Substitutions in a minibinder against a DUF2087 domain-containing protein

The binder covered a surface of helices and adjoining loops on a DUF2087 domain-containing protein from Actinomycetes. This surface combined a cluster of basic side chains, a hydrophobic patch and a glycine-rich stretch near the C terminus.

Target sequence, possibly one domain of the full protein: MTSADAARVVAQFLDADGALHTIPTKRRKQLLVLDHVVQAFELGVVYPEVEVNAVLRRFHPDVAALRRYLVDDGFLTREASRYWRSGGSVALD

Starting binder, 78 residues: QSELEDLWLFNFFAINRLQALREALQKAGPEGKRIAKKLKPVFKQLQENQAELTEAVEEEEAEEEKEAKKTGLKKKNQ

The two are predicted to dock like this:
Amino acid sequence: MTSADAARVVAQFLDADGALHTIPTKRRKQLLVLDHVVQAFELGVVYPEVEVNAVLRRFHPDVAALRRYLVDDGFLTREASRYWRSGGSVALD
Amino acid sequence: QSELEDLWLFNFFAINRLQALREALQKAGPEGKRIAKKLKPVFKQLQENQAELTEAVEEEEAEEEKEAKKTGLKKKNQ
Repeated sequence: MTSADAARVVAQFLDADGALHTIPTKRRKQLLVLDHVVQAFELGVVYPEVEVNAVLRRFHPDVAALRRYLVDDGFLTREASRYWRSGGSVALD
Repeated sequence: QSELEDLWLFNFFAINRLQALREALQKAGPEGKRIAKKLKPVFKQLQENQAELTEAVEEEEAEEEKEAKKTGLKKKNQ
């Protein structure tokens, strides 16, 4: 039962297209949503900022806010305009 | 906020810190990559703990919501 409860919480904040209709304000729920979003980034890949923004635009129109949340909470690491996934749950066999 | 939620947060950020360590090891050449592969069971355990904590916190939140409704209804009726 590793992600079923997490998926249920996240589903509360998604519309039918898989975009966020709101970013949660409760800390635990916000982190679960950020974990959901960061799964769109492949581990071991370095992304330029324009590609990060393109990915994040699919989830929420305030791309800059979402990107900042992901960096601030350690899901992405930024160096100059380059980003890589440094957090989030990992799919394991 | 409750102790269970505090533990949930602690474990969550431990997973993030472990992933940051794994990424740093991947960049440290062949020895680092070899060590990074040994982190898989640690991720597995921490993520299993996180799932159990999530369930416990959600049960706690559901119980708190039920009690808040009872308290609100009792005040309105009195």

In the starting model, the binder's first helix ran past target R27, L31 and F75 to the loop around S86, while its second helix presented glutamates to target R8, K26 and R28. All structures and outcomes here were computed, and no affinity was measured. Each mutant was made from, and compared with, the best design so far, called the working design.

Mutant 1. The outcome of A51L with E61N was a predicted loss of binding. On helix 2, binder A51 had only grazed target M1 and T2, whereas E61 had formed salt bridges with target K26 and R28. The mutant could not be placed reliably on the target. Lost charge pairing or the bulkier leucine could have been responsible.

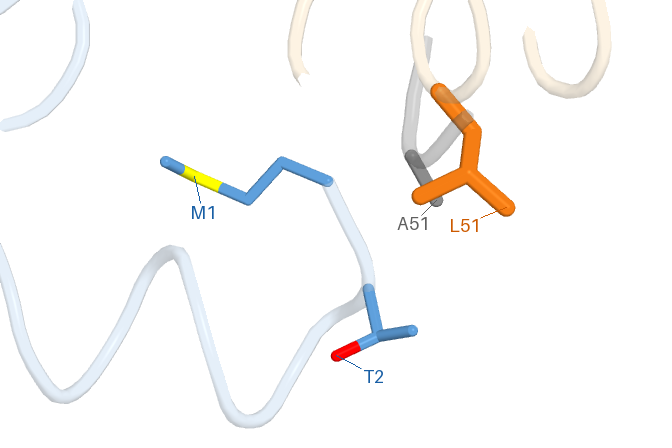
A51L beside target M1 and T2, with the old side chain in gray, the new one in orange and target residues in blue. Dashes in these pictures mark polar contacts in a single prediction; the text counts only contacts that most of the models share.

Mutant 2. The binder was altered by E5W, and its predicted grip loosened. Binder E5, early in helix 1, had made a salt bridge with target K26. No dependable pose emerged for the mutant, but a large neutral ring was probably a poor replacement for a carboxylate beside this basic cluster.

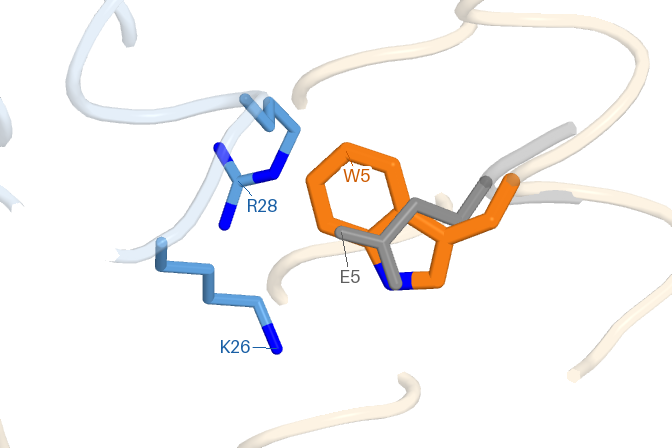
E5W near target K26 and R28, with the mutant overlaid on the earlier pose.

Mutant 3. After F43Y and E58Q, the binder was expected to bind more loosely. Both sat on helix 2, where F43 had brushed target L92 and E58 had paired with target R8, close to the like charge of target D5. Glutamine removed both attraction and repulsion, and the attraction may have mattered more. The binding mode was uncertain, however, and the tyrosine's share unknown.

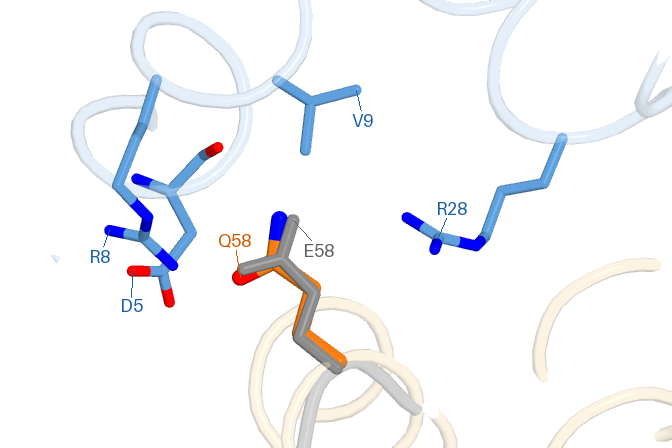
E58Q overlaid on the earlier pose, with target D5, R8, V9 and R28.

Mutant 4. When E5W and E58R were introduced, the modelled complex was weaker and lacked a well-defined arrangement. The two glutamates had formed salt bridges with target K26 and R8, respectively. An arginine facing R8 might have been repelled, but E5W had already been harmful alone, so the cost of the charge reversal could not be separated.

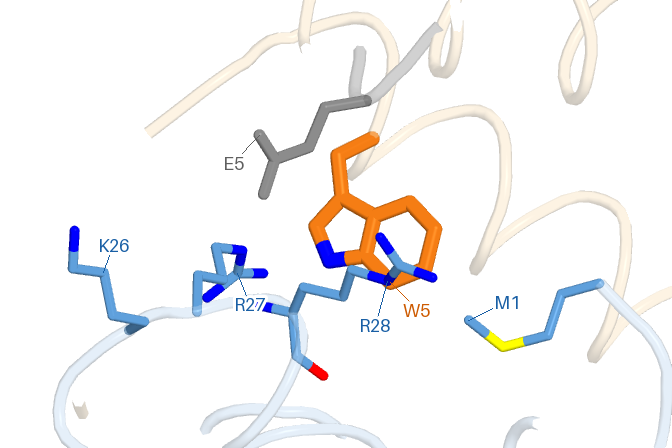
E5W with target M1, K26, R27 and R28.

Mutant 5. The entry for F12G with K27E listed the predicted effect on binding as unfavorable. On helix 1, binder F12 had rested against target L31 and F75, while binder K27 had scarcely reached target W84. The mutant's contacts could not be trusted. Glycine, which removes the ring and tends to destabilize helices, seemed the likelier cause, though it was not tested alone.

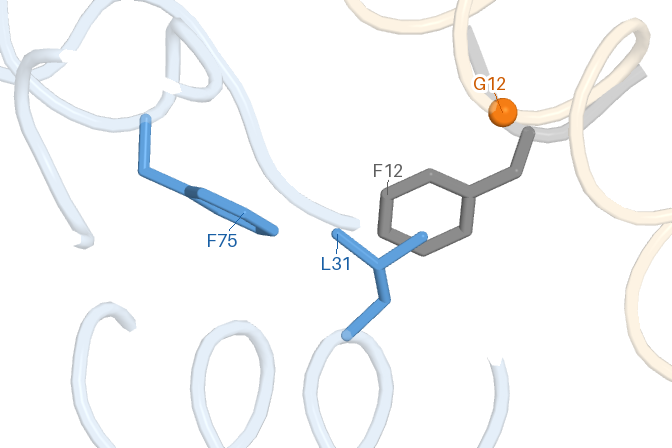
F12G superimposed on the earlier pose, beside target L31 and F75.

Mutant 6. Logged F12V. Predicted affinity for the target: worsened. This isolated the position that had faced target L31 and F75, and the prediction settled on no clear pose. Hydrophobicity alone was apparently insufficient, perhaps because valine is too short to span both residues and less suited to a helix.

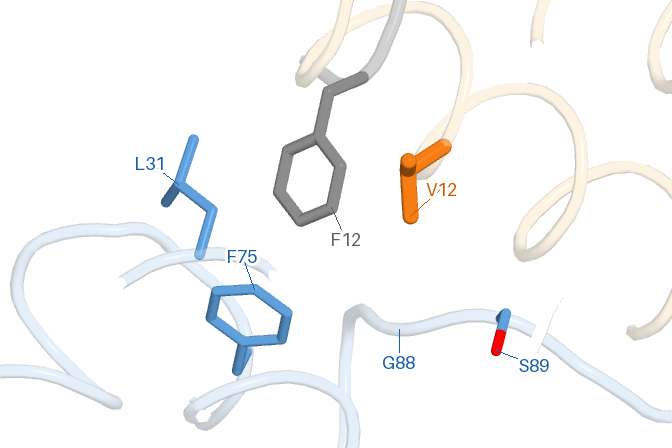
F12V with target L31, F75, G88 and S89.

Mutant 7. The outcome of F12L with F13Y was a computed loss of binding. Both binder phenylalanines had leaned on target L31, with F12 also reaching target F75. Even these conservative substitutions left the binder's placement unresolved. The patch may have needed the flat ring at position 12, tolerated a hydroxyl poorly at position 13, or both.

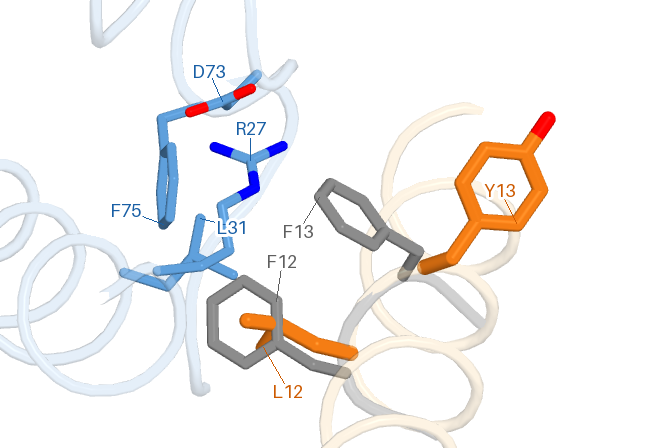
F12L and F13Y laid onto the earlier pose, with target R27, L31, D73 and F75.

Mutant 8. The binder was altered by A20R, and its predicted grip tightened greatly. Binder A20, on helix 1, had met target S86 through a hydrogen bond between backbones. Arginine both hydrogen-bonded to the S86 backbone and packed against that residue, although binder N16 lost its bond to the backbone of target G88. A long side chain tipped with hydrogen-bond donors plausibly suited the loop's exposed carbonyls. This mutant became the working design.

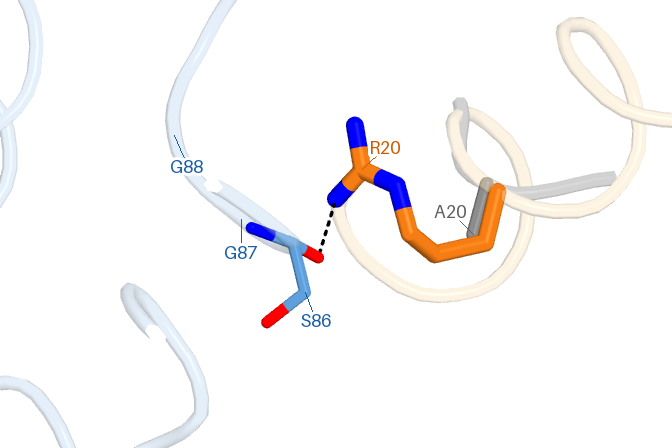
A20R with target S86, G87 and G88, the previous binder laid onto the mutant's pose.

Mutant 9. After F13K, the binder was expected to bind far more loosely. The phenylalanine had packed against target L31, whereas the lysine lay close to target R27. Trading a hydrophobic contact for two neighboring positive charges probably imposed a double penalty.

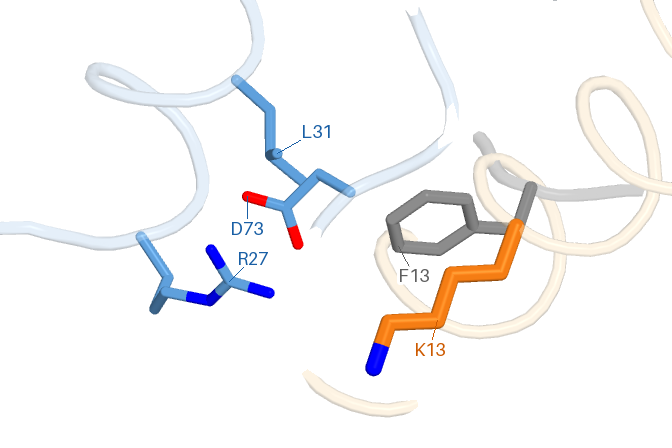
F13K with target R27, L31 and D73.

Mutant 10. When F12D was introduced, the modelled complex was much weaker, with no reliable geometry. The binder lost the ring that had covered target L31 and F75. Aspartate is short and costly to strip of water, which likely made it a poor partner for those nonpolar side chains.

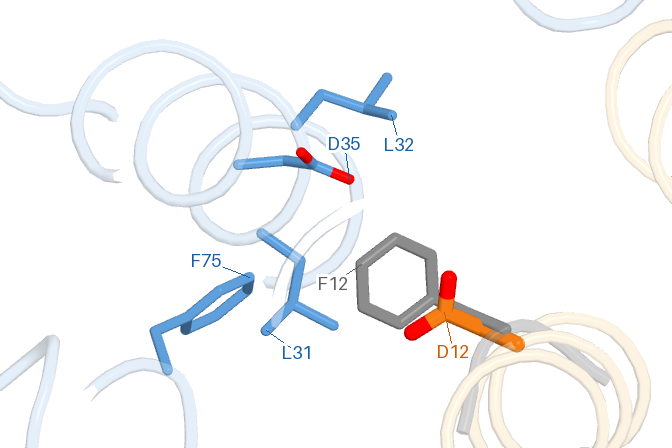
F12D overlaid on the earlier pose, with target L31, L32, D35 and F75.

Mutant 11. The entry for Q19K with R20Y listed the predicted effect as strongly unfavorable. Binder Q19 had lain against target V90, and R20 had held target S86 by packing and a hydrogen bond. Changing both neighbors may have released helix 1 from the loop, but the mutant had no trustworthy pose and neither substitution could be singled out.

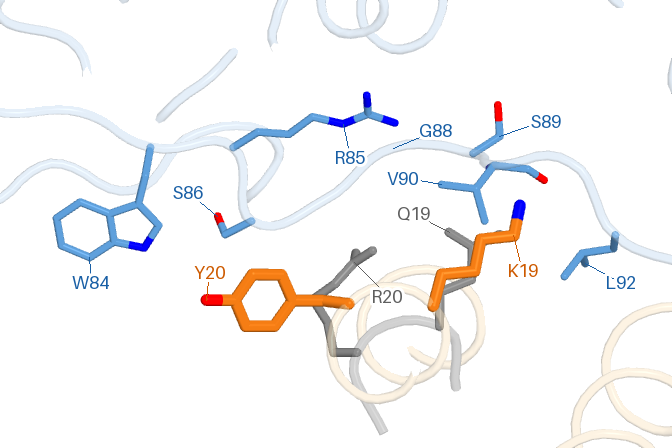
Q19K and R20Y beside target W84, R85, S86, G88, S89, V90 and L92.

Mutant 12. Logged R20L. Predicted affinity for the target: worsened. Leucine still packed against target S86, but the hydrogen bond to its backbone disappeared. This suggested that arginine's polar tip contributed something that bulk alone could not, and the working design kept R20.

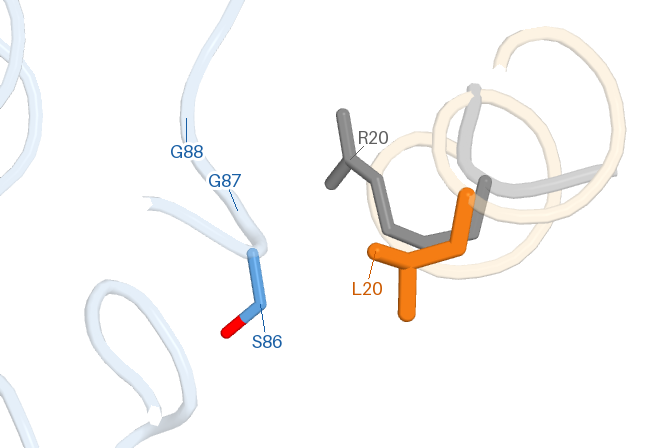
R20L with target S86, G87 and G88.

Mutant 13. The outcome of L9V with E23L was a large predicted gain in binding. On helix 1, L9 had contacted target R27, whereas V9 joined the packing around target L31. Binder E23 had hardly touched target L43 and V90, whereas L23 settled against target L92. Both new side chains thus found hydrophobic partners, a plausible source of the gain, though neither was tested alone. Elsewhere, binder E5 gained a hydrogen bond to the backbone of target R28, and binder F12 and N16 gained packing against target D35 and G88, respectively. Binder Q19 and F43 stopped packing against target V90 and L92, and binder E61 lost its salt bridge to target K26. Both substitutions joined A20R in the working design.

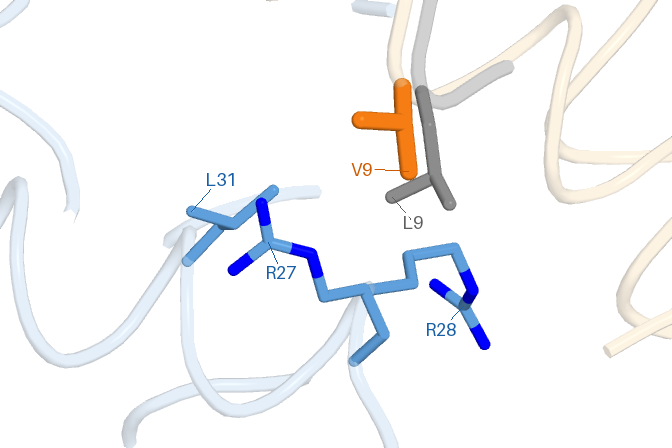
L9V with target R27, R28 and L31.

Mutant 14. The binder was altered by F10A, and its predicted grip stayed about as it was. Neither side chain made a lasting contact with the target, which probably explained why this helix 1 ring was dispensable for binding. The substitution was not carried forward.

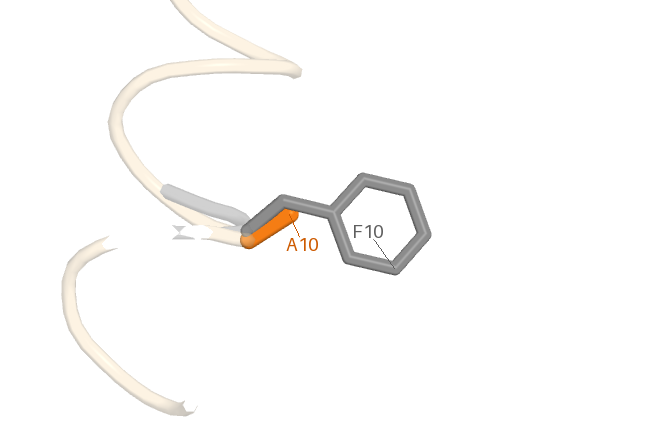
F10A, with no target residue near enough to be drawn.

Mutant 15. After R22Q, the binder was expected to bind more loosely. Glutamine kept this helix 1 position's contact with target L92. Binder K40 lost touch with target D93, while binder Q19 and F43 picked up target S89 and L92, respectively. These mixed changes did not clearly explain the result, although positive charge may have been useful near the target's acidic C terminus.

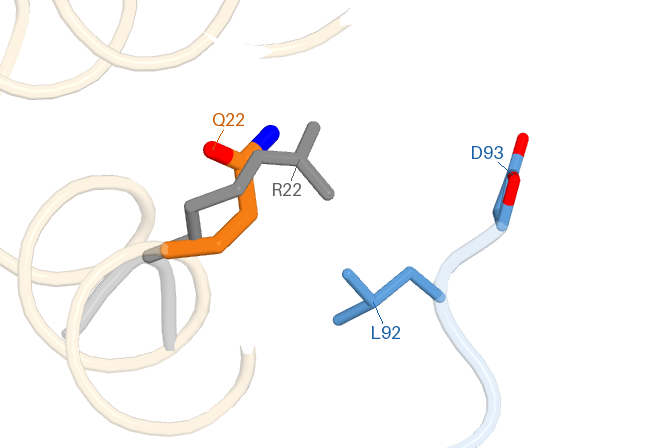
R22Q with target L92 and D93.

Mutant 16. When R20K and E61L were introduced, the modelled complex was much weaker. Lysine preserved arginine's contacts with target S86. Binder E61 had packed against target K26 and formed a salt bridge with R28, but leucine merely skimmed R28. Binder E5 also lost target R28 and binder F12 lost target D35, while binder W8, V9 and F13 found new packing. The contacts pointed toward the missing glutamate, without excluding a cost from the lysine.

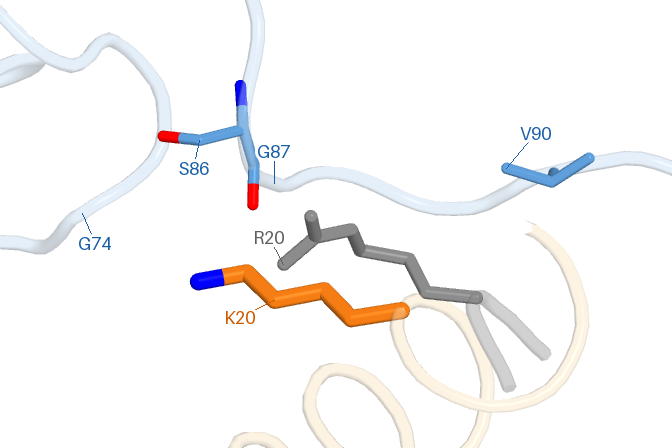
R20K with target G74, S86, G87 and V90.

Mutant 17. The entry for W8L listed the predicted effect as strongly unfavorable. From helix 1, tryptophan had spanned target M1, R28 and L32, whereas leucine reached only R28. Binder E5 shifted from target R28 to R27, losing its hydrogen bond, and binder K40 left target D93. New contacts from binder F13 to target D73 and F75 did not compensate. The broad indole probably both filled this site and kept its neighbors in position.

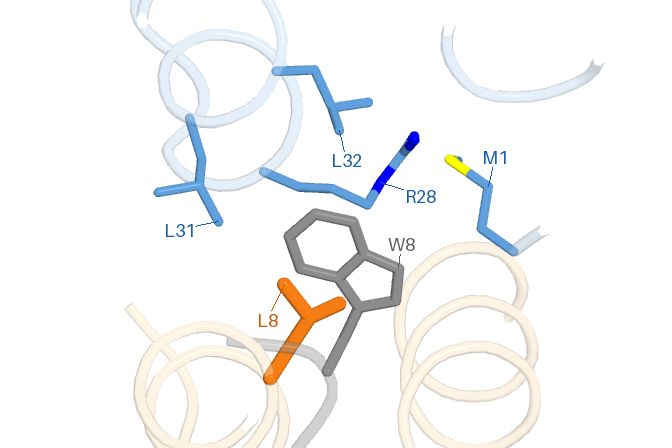
W8L with target M1, R28, L31 and L32.

Mutant 18. Logged E5K with W8H. Predicted affinity for the target: sharply worsened. Both original residues had engaged target R28, and W8 had also covered target M1 and L32. No credible binding mode remained. Lysine brought positive charge to a basic region and histidine offered a smaller, more polar ring, so either could have contributed.

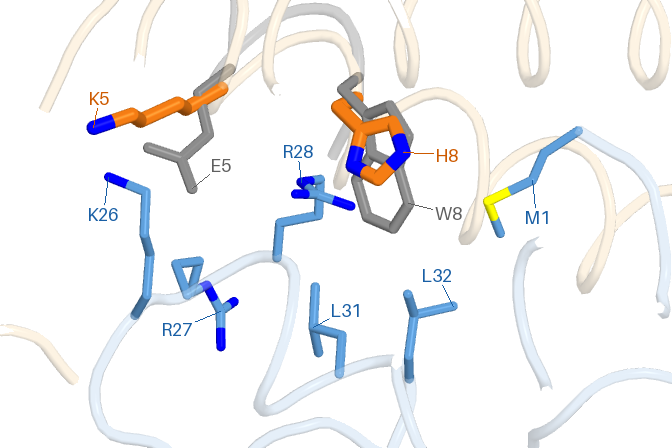
E5K and W8H superimposed on the earlier pose, with target M1, K26, R27, R28, L31 and L32.

Mutant 19. The outcome of Q19V was a large predicted loss of binding. In the working design, binder Q19 had hydrogen-bonded to the backbone of target V90, which valine could only pack against. Binder F12 and L23 lost target D35 and L92, respectively, although binder F43 regained L92 and E61 regained its salt bridge to target K26. The glutamine amide may have pinned the target's tail where L23 could reach it.

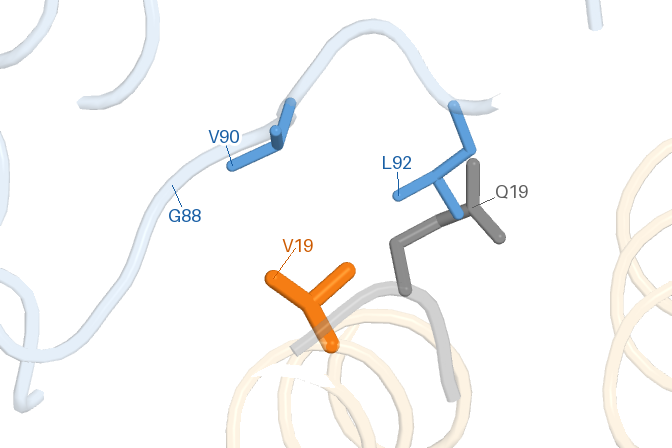
Q19V with target G88, V90 and L92.

The best design overall was mutant 13, carrying L9V, A20R and E23L. It ranked far above the start, and its interface was predicted with confidence.

Final sequence: QSELEDLWVFNFFAINRLQRLRLALQKAGPEGKRIAKKLKPVFKQLQENQAELTEAVEEEEAEEEKEAKKTGLKKKNQ

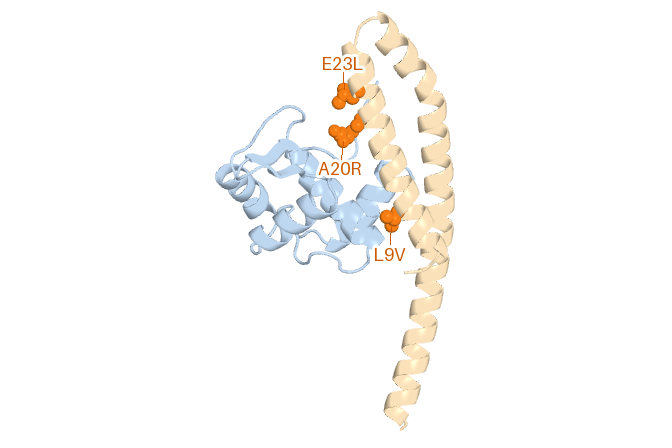
The whole final complex, with the target in pale blue, the binder in pale orange and side chains that differ from the start as orange spheres.

For this target, the predictions favored an aromatic core on binder helix 1: W8 against target M1, R28 and L32, F12 across target L31 and F75, and F13 beside L31. Along the target's C-terminal loop, they favored long polar side chains able to bond to backbone, with Q19 at target V90 and R20 at target S86. Arginine was preferred to glutamine at binder position 22, and V9 and L23 were favored as a pair, meeting target L31 and L92.

Around the core, the models favored glutamates at binder positions 5, 58 and 61, facing target R8, K26 and R28, although the evidence for 58 and 61 came only from double mutants. Binder position 10 tolerated alanine. The predictions argued against shrinking or charging the core aromatics, placing positive charge beside the target's basic cluster, and replacing the hydrogen bonds to its loop with hydrophobic packing alone.